# Fitting a minibinder to a lysine-rimmed site on a DUF1492 protein

A binder for this site has to cover greasy side chains while living among positive charges. The target, a DUF1492 domain-containing protein from Peptoniphilus, presents leucine, isoleucine and tyrosine on neighboring helices and a loop, with lysines scattered around them. Burying the hydrophobic surface can pay well, but any charge or backbone group buried along with it needs a partner to replace the water it loses.

The structures and outcomes here are a structural model's predictions, plausible but never checked by measurement.

Target sequence: MNWEKEVISRLKNYNYRKEAITNLKSRIGYIESNLTSVKTVSIDKDPIKGGGSKQEDILINNIVEKDLLLRNLRYCQREVEELDKAFEILTNTEYEVIQKLYLVGYKINLKDICNEMGYSKSNIYNISHAATKKLALYLYGKLMTE

Starting binder, 90 residues: MKIERVSENELEAESGFIKMRLEVEDDGKYRVIIDDDEAIVDTPKEVVEDVRGSFLMPIVNADSDDEYYQVWDEQDEMVAEVKKFLKEVQ

The binder's first helix lays Leu56, Met57, Ile59 and Val60 across the hydrophobic surface, with Asn61 reaching the target's loop. Its second helix sets Tyr68, Tyr69 and Trp72 against the target's N-terminal helix. Asp37 and Asp63 pair with lysines at the edges. Every binder residue discussed lies between positions 37 and 76, and all residues outside that range belong to the target.

Each variant is built on and compared with the baseline, the best design so far, which is initially the starting binder.

## The two binder helices and the hydrophobic surface

The first variant puts aspartate in place of Ile59 and tyrosine in place of Trp72. It ranks far worse. Both original side chains lean on the target's Ile8, and Trp72 also covers Glu4 and Lys5. The variant cannot be placed reliably, so its contacts are unknown, but bringing a charge beside Ile8 while shrinking the ring is plausibly costly.

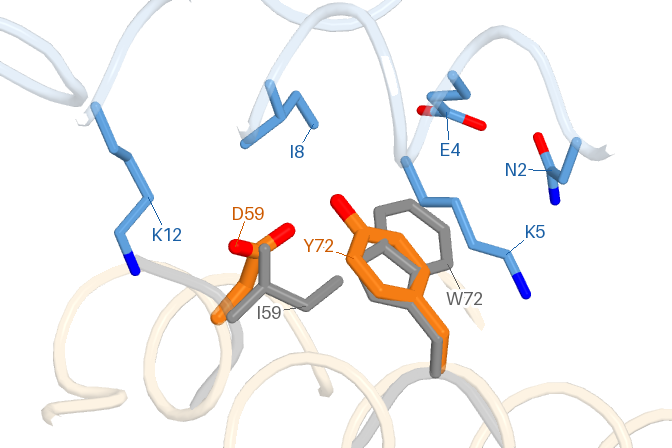
Tyrosine in place of Trp72 and aspartate in place of Ile59, laid onto the earlier pose near Glu4, Lys5, Ile8 and Lys12, with old side chains gray, new ones orange and target residues blue. These views use one predicted model apiece and draw its polar contacts as dashes; the text counts only contacts that most of the models share.

With glutamate in place of Leu56 and phenylalanine in place of Asp73, predicted affinity decreases sharply. Leu56 had rested against the target's Tyr125, while Asp73 only grazed Lys5. Again no dependable pose emerges. A carboxylate on hydrophobic surface is the likelier culprit, though the edits are not tested apart.

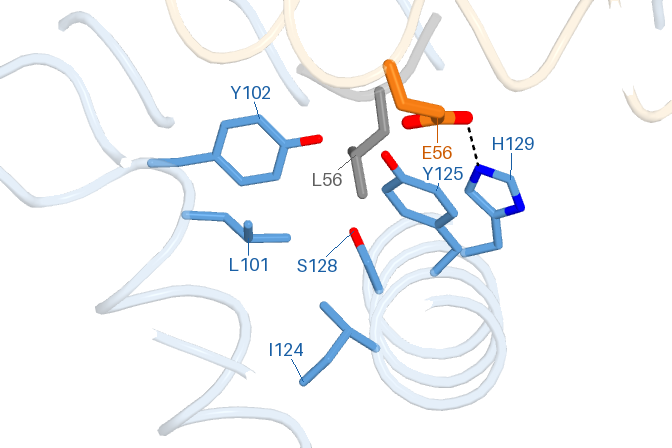
Glutamate in place of Leu56, near the target's Leu101, Tyr102, Ile124 and Tyr125.

Next come threonine in place of Ile59 and methionine in place of Trp72, and the variant ranks worse. Thr59 hardly reaches Ile8, and Met72 finds no lasting contact. The binder shifts, gaining contacts at Ile124 and Tyr125 but losing those that Val60 and Asn61 made with Ile108. Thinning both side chains around Ile8 may loosen that end of the interface.

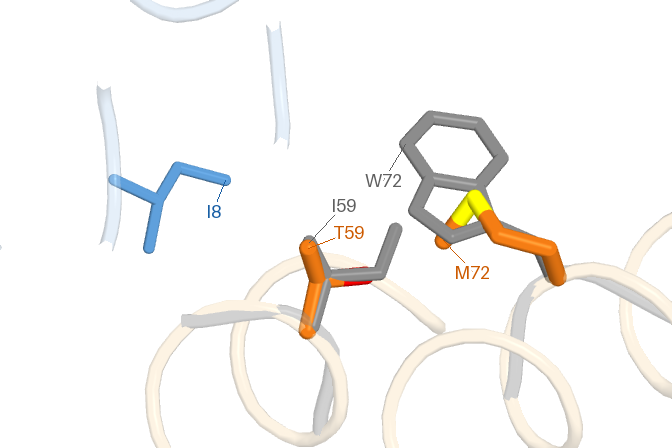
Methionine in place of Trp72 and threonine in place of Ile59 beside the target's Ile8, with the old binder laid onto the new pose.

Tyrosine in place of both Met57 and Val60 brings a large decrease in predicted affinity. Met57 had touched the target's Ile108 and Leu110, and Val60 sat among Leu101, Tyr102 and Ile108. The model no longer settles on a pose, perhaps because this space cannot hold two large rings.

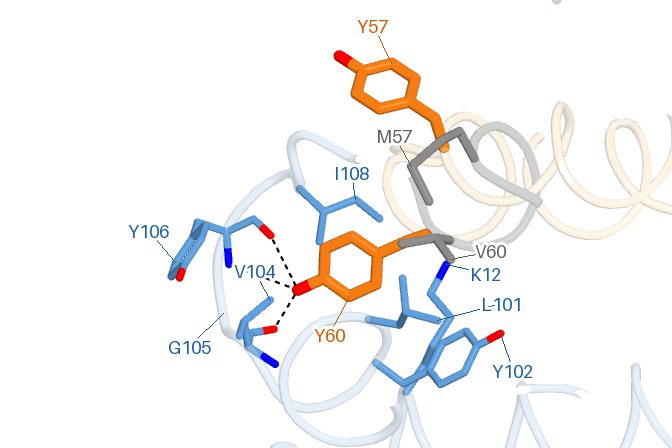
Tyrosines in place of Val60 and Met57, near the target's Lys12, Leu101, Tyr102 and Ile108.

## The charged rim and its neighbors

Methionine in place of Asp37, with lysine in place of Arg52, leaves the ranking about the same. The salt bridge from Asp37 to the target's Lys121 disappears, and Lys52 brushes Tyr125 much as the arginine did. Exposed salt bridges compete with water, which may explain why this one seems dispensable. The baseline stays.

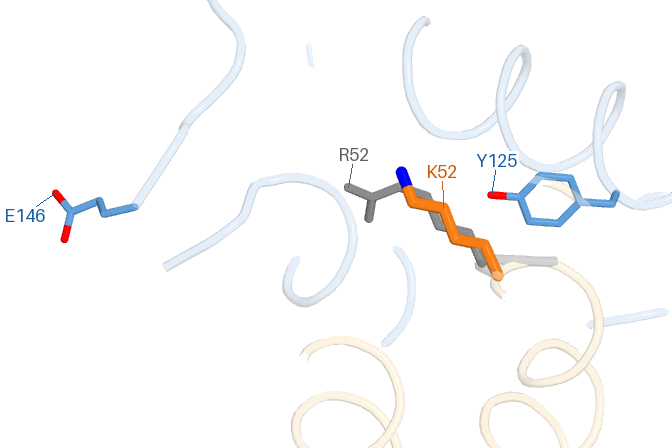
Lysine in place of Arg52, with the target's Tyr125 and Glu146.

A variant with valine in place of Leu56 and glutamine in place of Asp63 ranks far worse. Val56 still meets Tyr125, but the pose moves, and neutral Gln63 only skims the target's Lys107 where aspartate formed a salt bridge. Valine is shorter than leucine and less comfortable in a helix, so the cost could come from either edit.

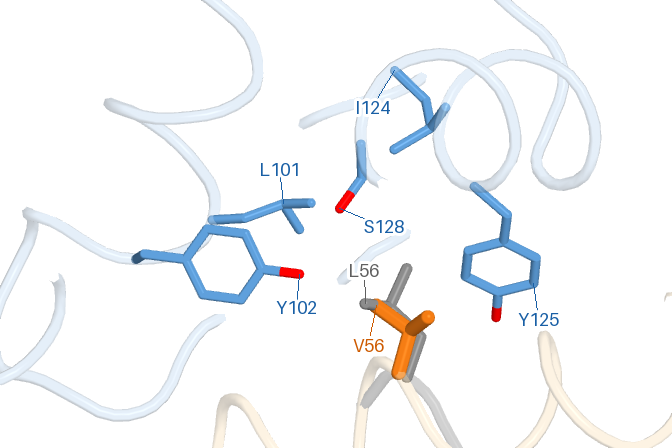
Valine in place of Leu56, among the target's Leu101, Tyr102, Ile124 and Tyr125.

Predicted affinity decreases with glutamate in place of Asp37 and glycine in place of Tyr68. Glu37 keeps the bridge to Lys121. Glycine, however, gives up nearly everything Tyr68 supplied: contact with Lys5, Ile8, Ser9 and Lys12, and hydrogen bonds to the target's backbone. The binder shifts and Asn61 loses its hold on the loop, most likely as a consequence of the missing side chain.

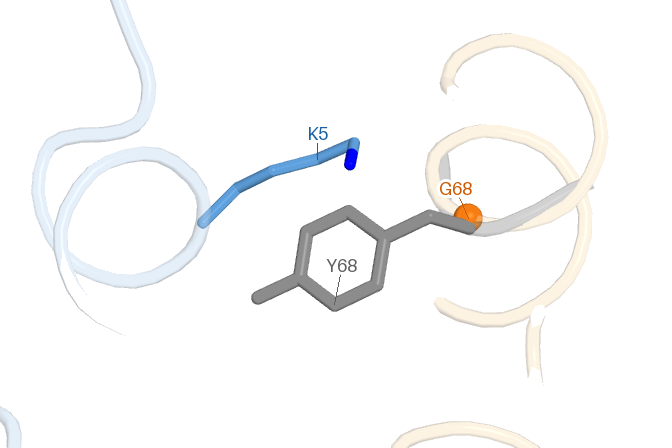
Glycine in place of Tyr68 beside the target's Lys5, with the old binder laid onto the new pose.

Phenylalanine in place of Arg52 and arginine in place of Asp63 rank far worse together. Phe52 makes only glancing contact with the target's Glu4 and His129, and Arg63 has no stable partner. Reversing the charge near Lys107 would be expected to turn attraction into repulsion, although Phe52 may share the cost.

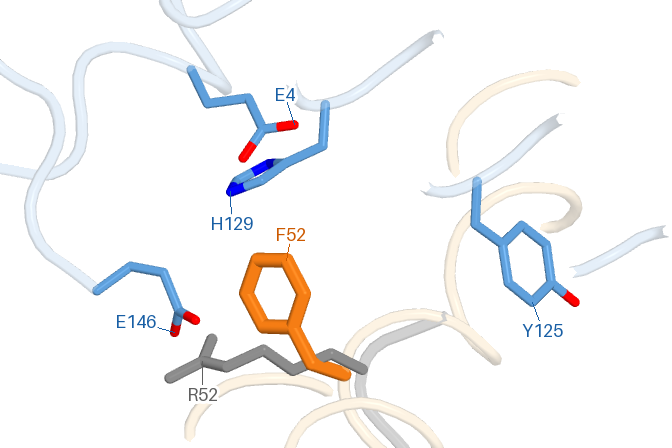
Phenylalanine in place of Arg52, with the target's Glu4, Tyr125, His129 and Glu146.

## Facing the target's loop and N-terminal helix

With valine in place of Ala39 and phenylalanine in place of Met57, the design ranks worse. Position 39 stays clear of the target. Phe57 keeps the methionine's contacts and adds Leu101 and Asn109, so the contacts alone do not explain the decline. The rigid ring may fit awkwardly, or Val39 may disturb the binder's own fold.

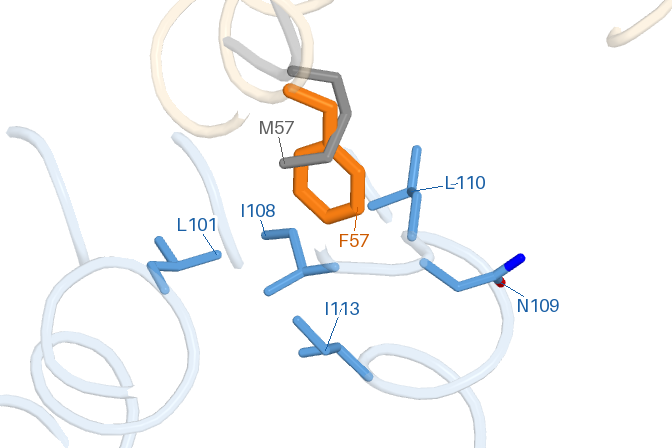
Phenylalanine in place of Met57, against the target's Leu101, Ile108, Asn109 and Leu110.

Methionine in place of Arg52 and glutamate in place of Ile59 decrease predicted affinity steeply. Arg52 was only marginally engaged, whereas Ile59 lay against Ile8, and the new complex is too uncertain to read. Every polar replacement for Ile59 has accompanied a loss, which suggests a hydrophobic position, though each came with another edit.

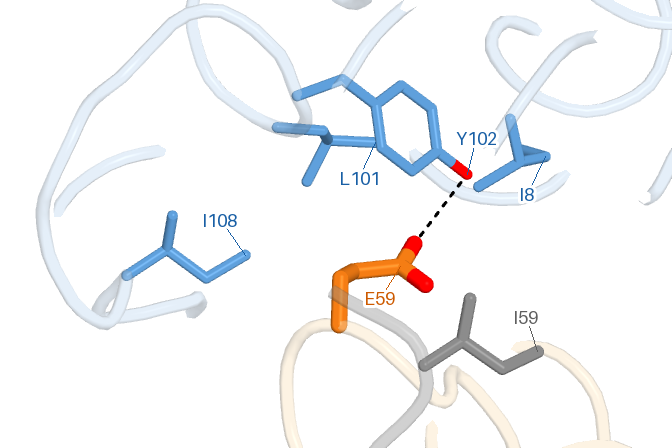
Glutamate in place of Ile59, near the target's Ile8, Leu101, Tyr102 and Ile108.

The ranking hardly moves with methionine in place of Ala62 and serine in place of Tyr69. Ser69 trades the ring's contact with Lys5 for a hydrogen bond, and the backbone of Met62 bonds to Lys12. The bridge from Asp63 to Lys107 also drops out, so its loss alone probably does not account for the earlier results at position 63. Neither edit is kept.

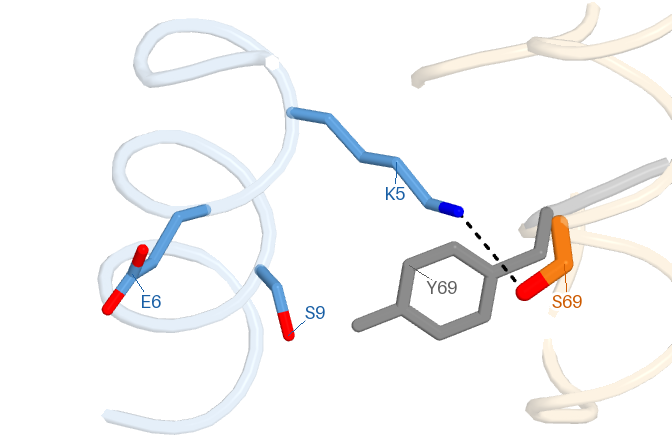
Serine in place of Tyr69, with the target's Lys5, Glu6 and Ser9.

Alanine in place of Val60 and tryptophan in place of Asn61 give a large increase in predicted affinity. Ala60 keeps the backbone hydrogen bond to Lys12 and the contact with Tyr102, but no longer reaches Leu101 or Ile108. Trp61 lies along Lys107, giving up asparagine's bond to the Ile108 backbone, and Asp63 loses its salt bridge. Farther along the helix, Glu49 now engages the target's Ser122 and Tyr125. A smaller residue at 60 may let the whole helix settle better, though this variant cannot divide the credit. Both edits enter the new baseline.

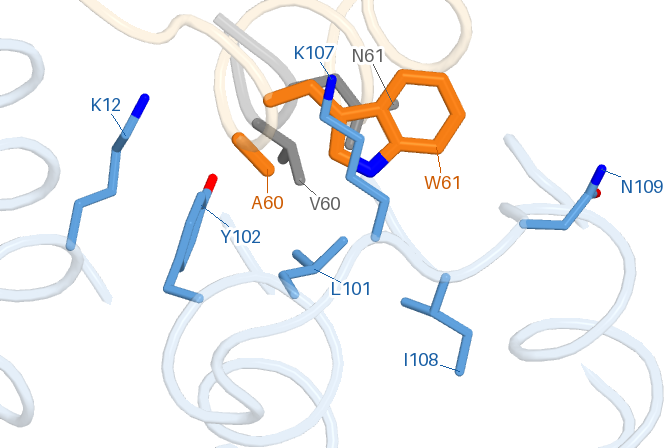
Alanine in place of Val60 and tryptophan in place of Asn61, with the target's Lys12, Tyr102, Lys107 and Ile108.

## Position 61 and the surrounding contacts

Asparagine in place of Trp61, together with methionine in place of Tyr68, ranks worse. Asn61 recovers its bond to the Ile108 backbone, and Asp63 pairs with Lys107 again. Met68 touches Ile8 and Ser9 but cannot make the tyrosine's hydrogen bonds, while Glu49 lets go of Tyr125 and Asp50 of Lys121. The gains at the loop apparently fall short of the losses.

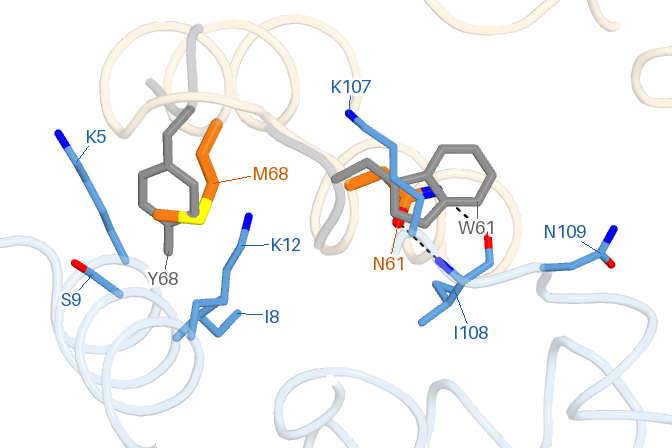
Methionine in place of Tyr68 and asparagine in place of Trp61, with the target's Ile8, Ser9, Lys107 and Ile108.

Predicted affinity also decreases when asparagine in place of Trp61 comes with leucine in place of Asp76. Neither residue at 76 holds on to the target. Asn61 again bonds to the loop, and Glu49 again loses ground, here at both Ser122 and Tyr125. The pattern hints at a trade between the two ends of the helix, though an indirect effect of Leu76 remains possible.

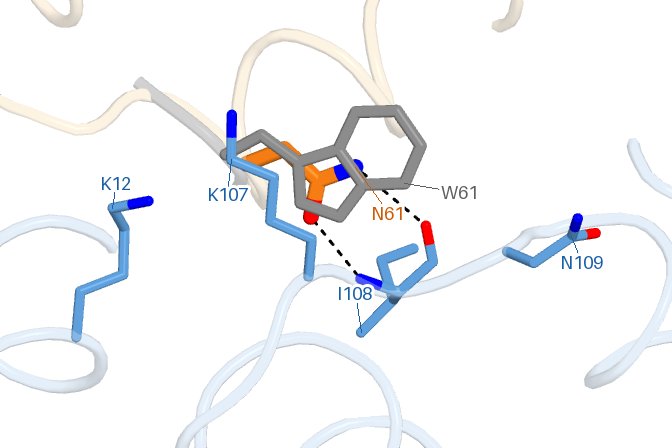
Asparagine in place of Trp61, beside the target's Lys107, Ile108 and Asn109.

Methionine in place of Leu56 and glutamine in place of Met57 make little difference to the ranking. Met56 retains the leucine's contacts in this baseline, Leu101, Ile124 and Tyr125, and adds Leu110. Gln57 leaves Leu101 but stays against Leu110 and hydrogen bonds to its backbone. These gains may be offset as Asp37 parts from Lys121 and Glu49 from Ser122. The baseline is unchanged.

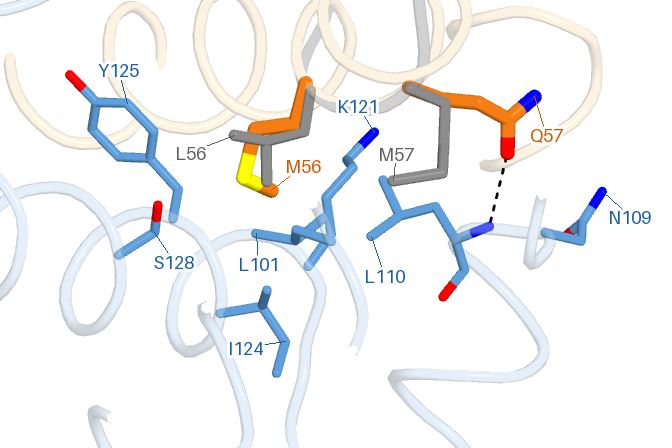
Methionine in place of Leu56 and glutamine in place of Met57, with the target's Leu101, Leu110, Ile124 and Tyr125.

Glutamine in place of Met57, now paired with asparagine in place of Trp61, ranks better. The amides sit one helical turn apart, with Gln57 bonding to the backbone of Leu110 and Asn61 to that of Ile108. Leu56 gains contact with Leu110 and Ala60 with Ile108. Glu49 loses Ser122, but the backbone of Asp50 picks it up. Neither edit improved the ranking with its earlier partners, so they may work best together, satisfying neighboring backbone groups on the target. This variant becomes the baseline.

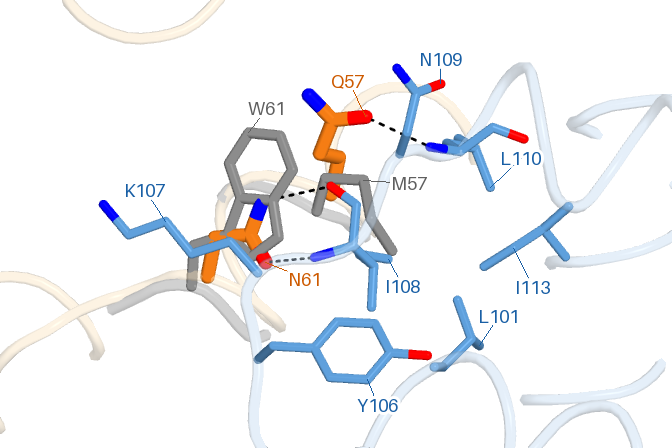
Glutamine in place of Met57 and asparagine in place of Trp61, along the target's Lys107, Ile108, Asn109 and Leu110.

## The central leucine and the second helix

With phenylalanine in place of Leu56 and serine in place of Asn61, the design ranks far worse. Phe56 keeps the leucine's neighbors and reaches Ser128 as well. Ser61 preserves the bond to the Ile108 backbone but no longer nestles against that residue. Glu49 and Asp50 lose their links to Ser122, Tyr125 and Asn126, as might happen if the ring wedges that end of the helix away. The shorter serine could also contribute.

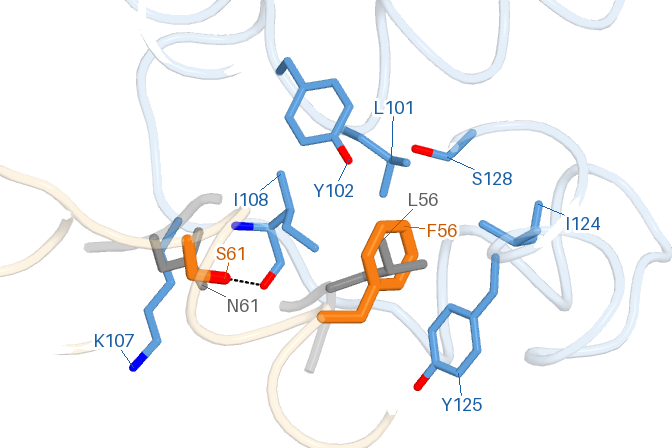
Phenylalanine in place of Leu56 and serine in place of Asn61, with the target's Leu101, Ile108, Ile124, Tyr125 and Ser128.

Methionine in place of both Tyr68 and Trp72 leaves predicted affinity essentially unchanged. Met68 covers Lys5, Ile8 and Ser9 without the tyrosine's hydrogen bonds, and Met72 touches the same residues as the tryptophan. Each appeared earlier in a variant that ranked worse, but with another partner and baseline. Here, flexible hydrophobic cover seems sufficient. The edits are not carried forward.

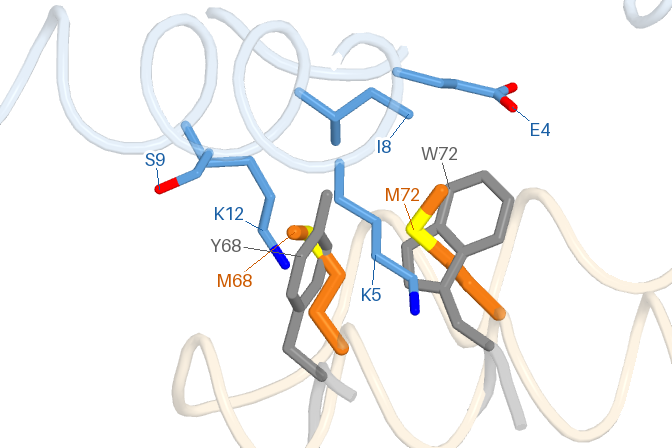
Methionines in place of Tyr68 and Trp72, against the target's Glu4, Lys5, Ile8 and Ser9.

## What this target wants

The best design overall is the variant that pairs Gln57 with Asn61. Since position 61 has returned to its original residue, only glutamine in place of Met57 and alanine in place of Val60 separate it from the start. It ranks far better than the starting binder, and its interface is predicted with confidence.

Final sequence: MKIERVSENELEAESGFIKMRLEVEDDGKYRVIIDDDEAIVDTPKEVVEDVRGSFLQPIANADSDDEYYQVWDEQDEMVAEVKKFLKEVQ

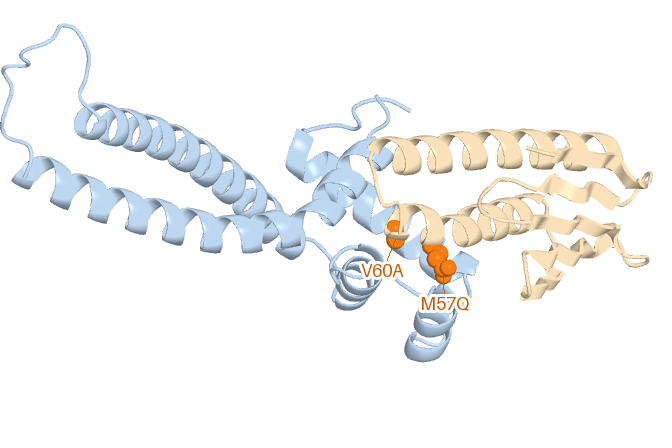
The whole final complex, with the target pale blue, the binder pale orange and the side chains that differ from the start as orange spheres.

The predictions favor a compact hydrophobic center on the binder's first helix. Position 56 suits leucine, or perhaps methionine, against the target's Leu101, Leu110, Ile124 and Tyr125. Position 59 appears to need a hydrophobic residue such as isoleucine, and position 60 a small one such as alanine, beside Tyr102 and Ile108, with the nearby binder backbone bonding to Lys12.

Along the target's loop, they favor amides at 57 and 61 that can reach the backbone of Leu110 and Ile108. Over the N-terminal helix, positions 68 and 72 want sizable hydrophobic side chains, which need not be aromatic in the final setting. The rim looks more forgiving at 37, 62 and 69, while aspartate remains the safest choice at 63, next to Lys107.

Because the edits came in pairs, the things to avoid are also inferences: acids at 56 or 59, valine or phenylalanine at 56, bulky rings at 57 or 60, glycine at 68 and a positive charge at 63.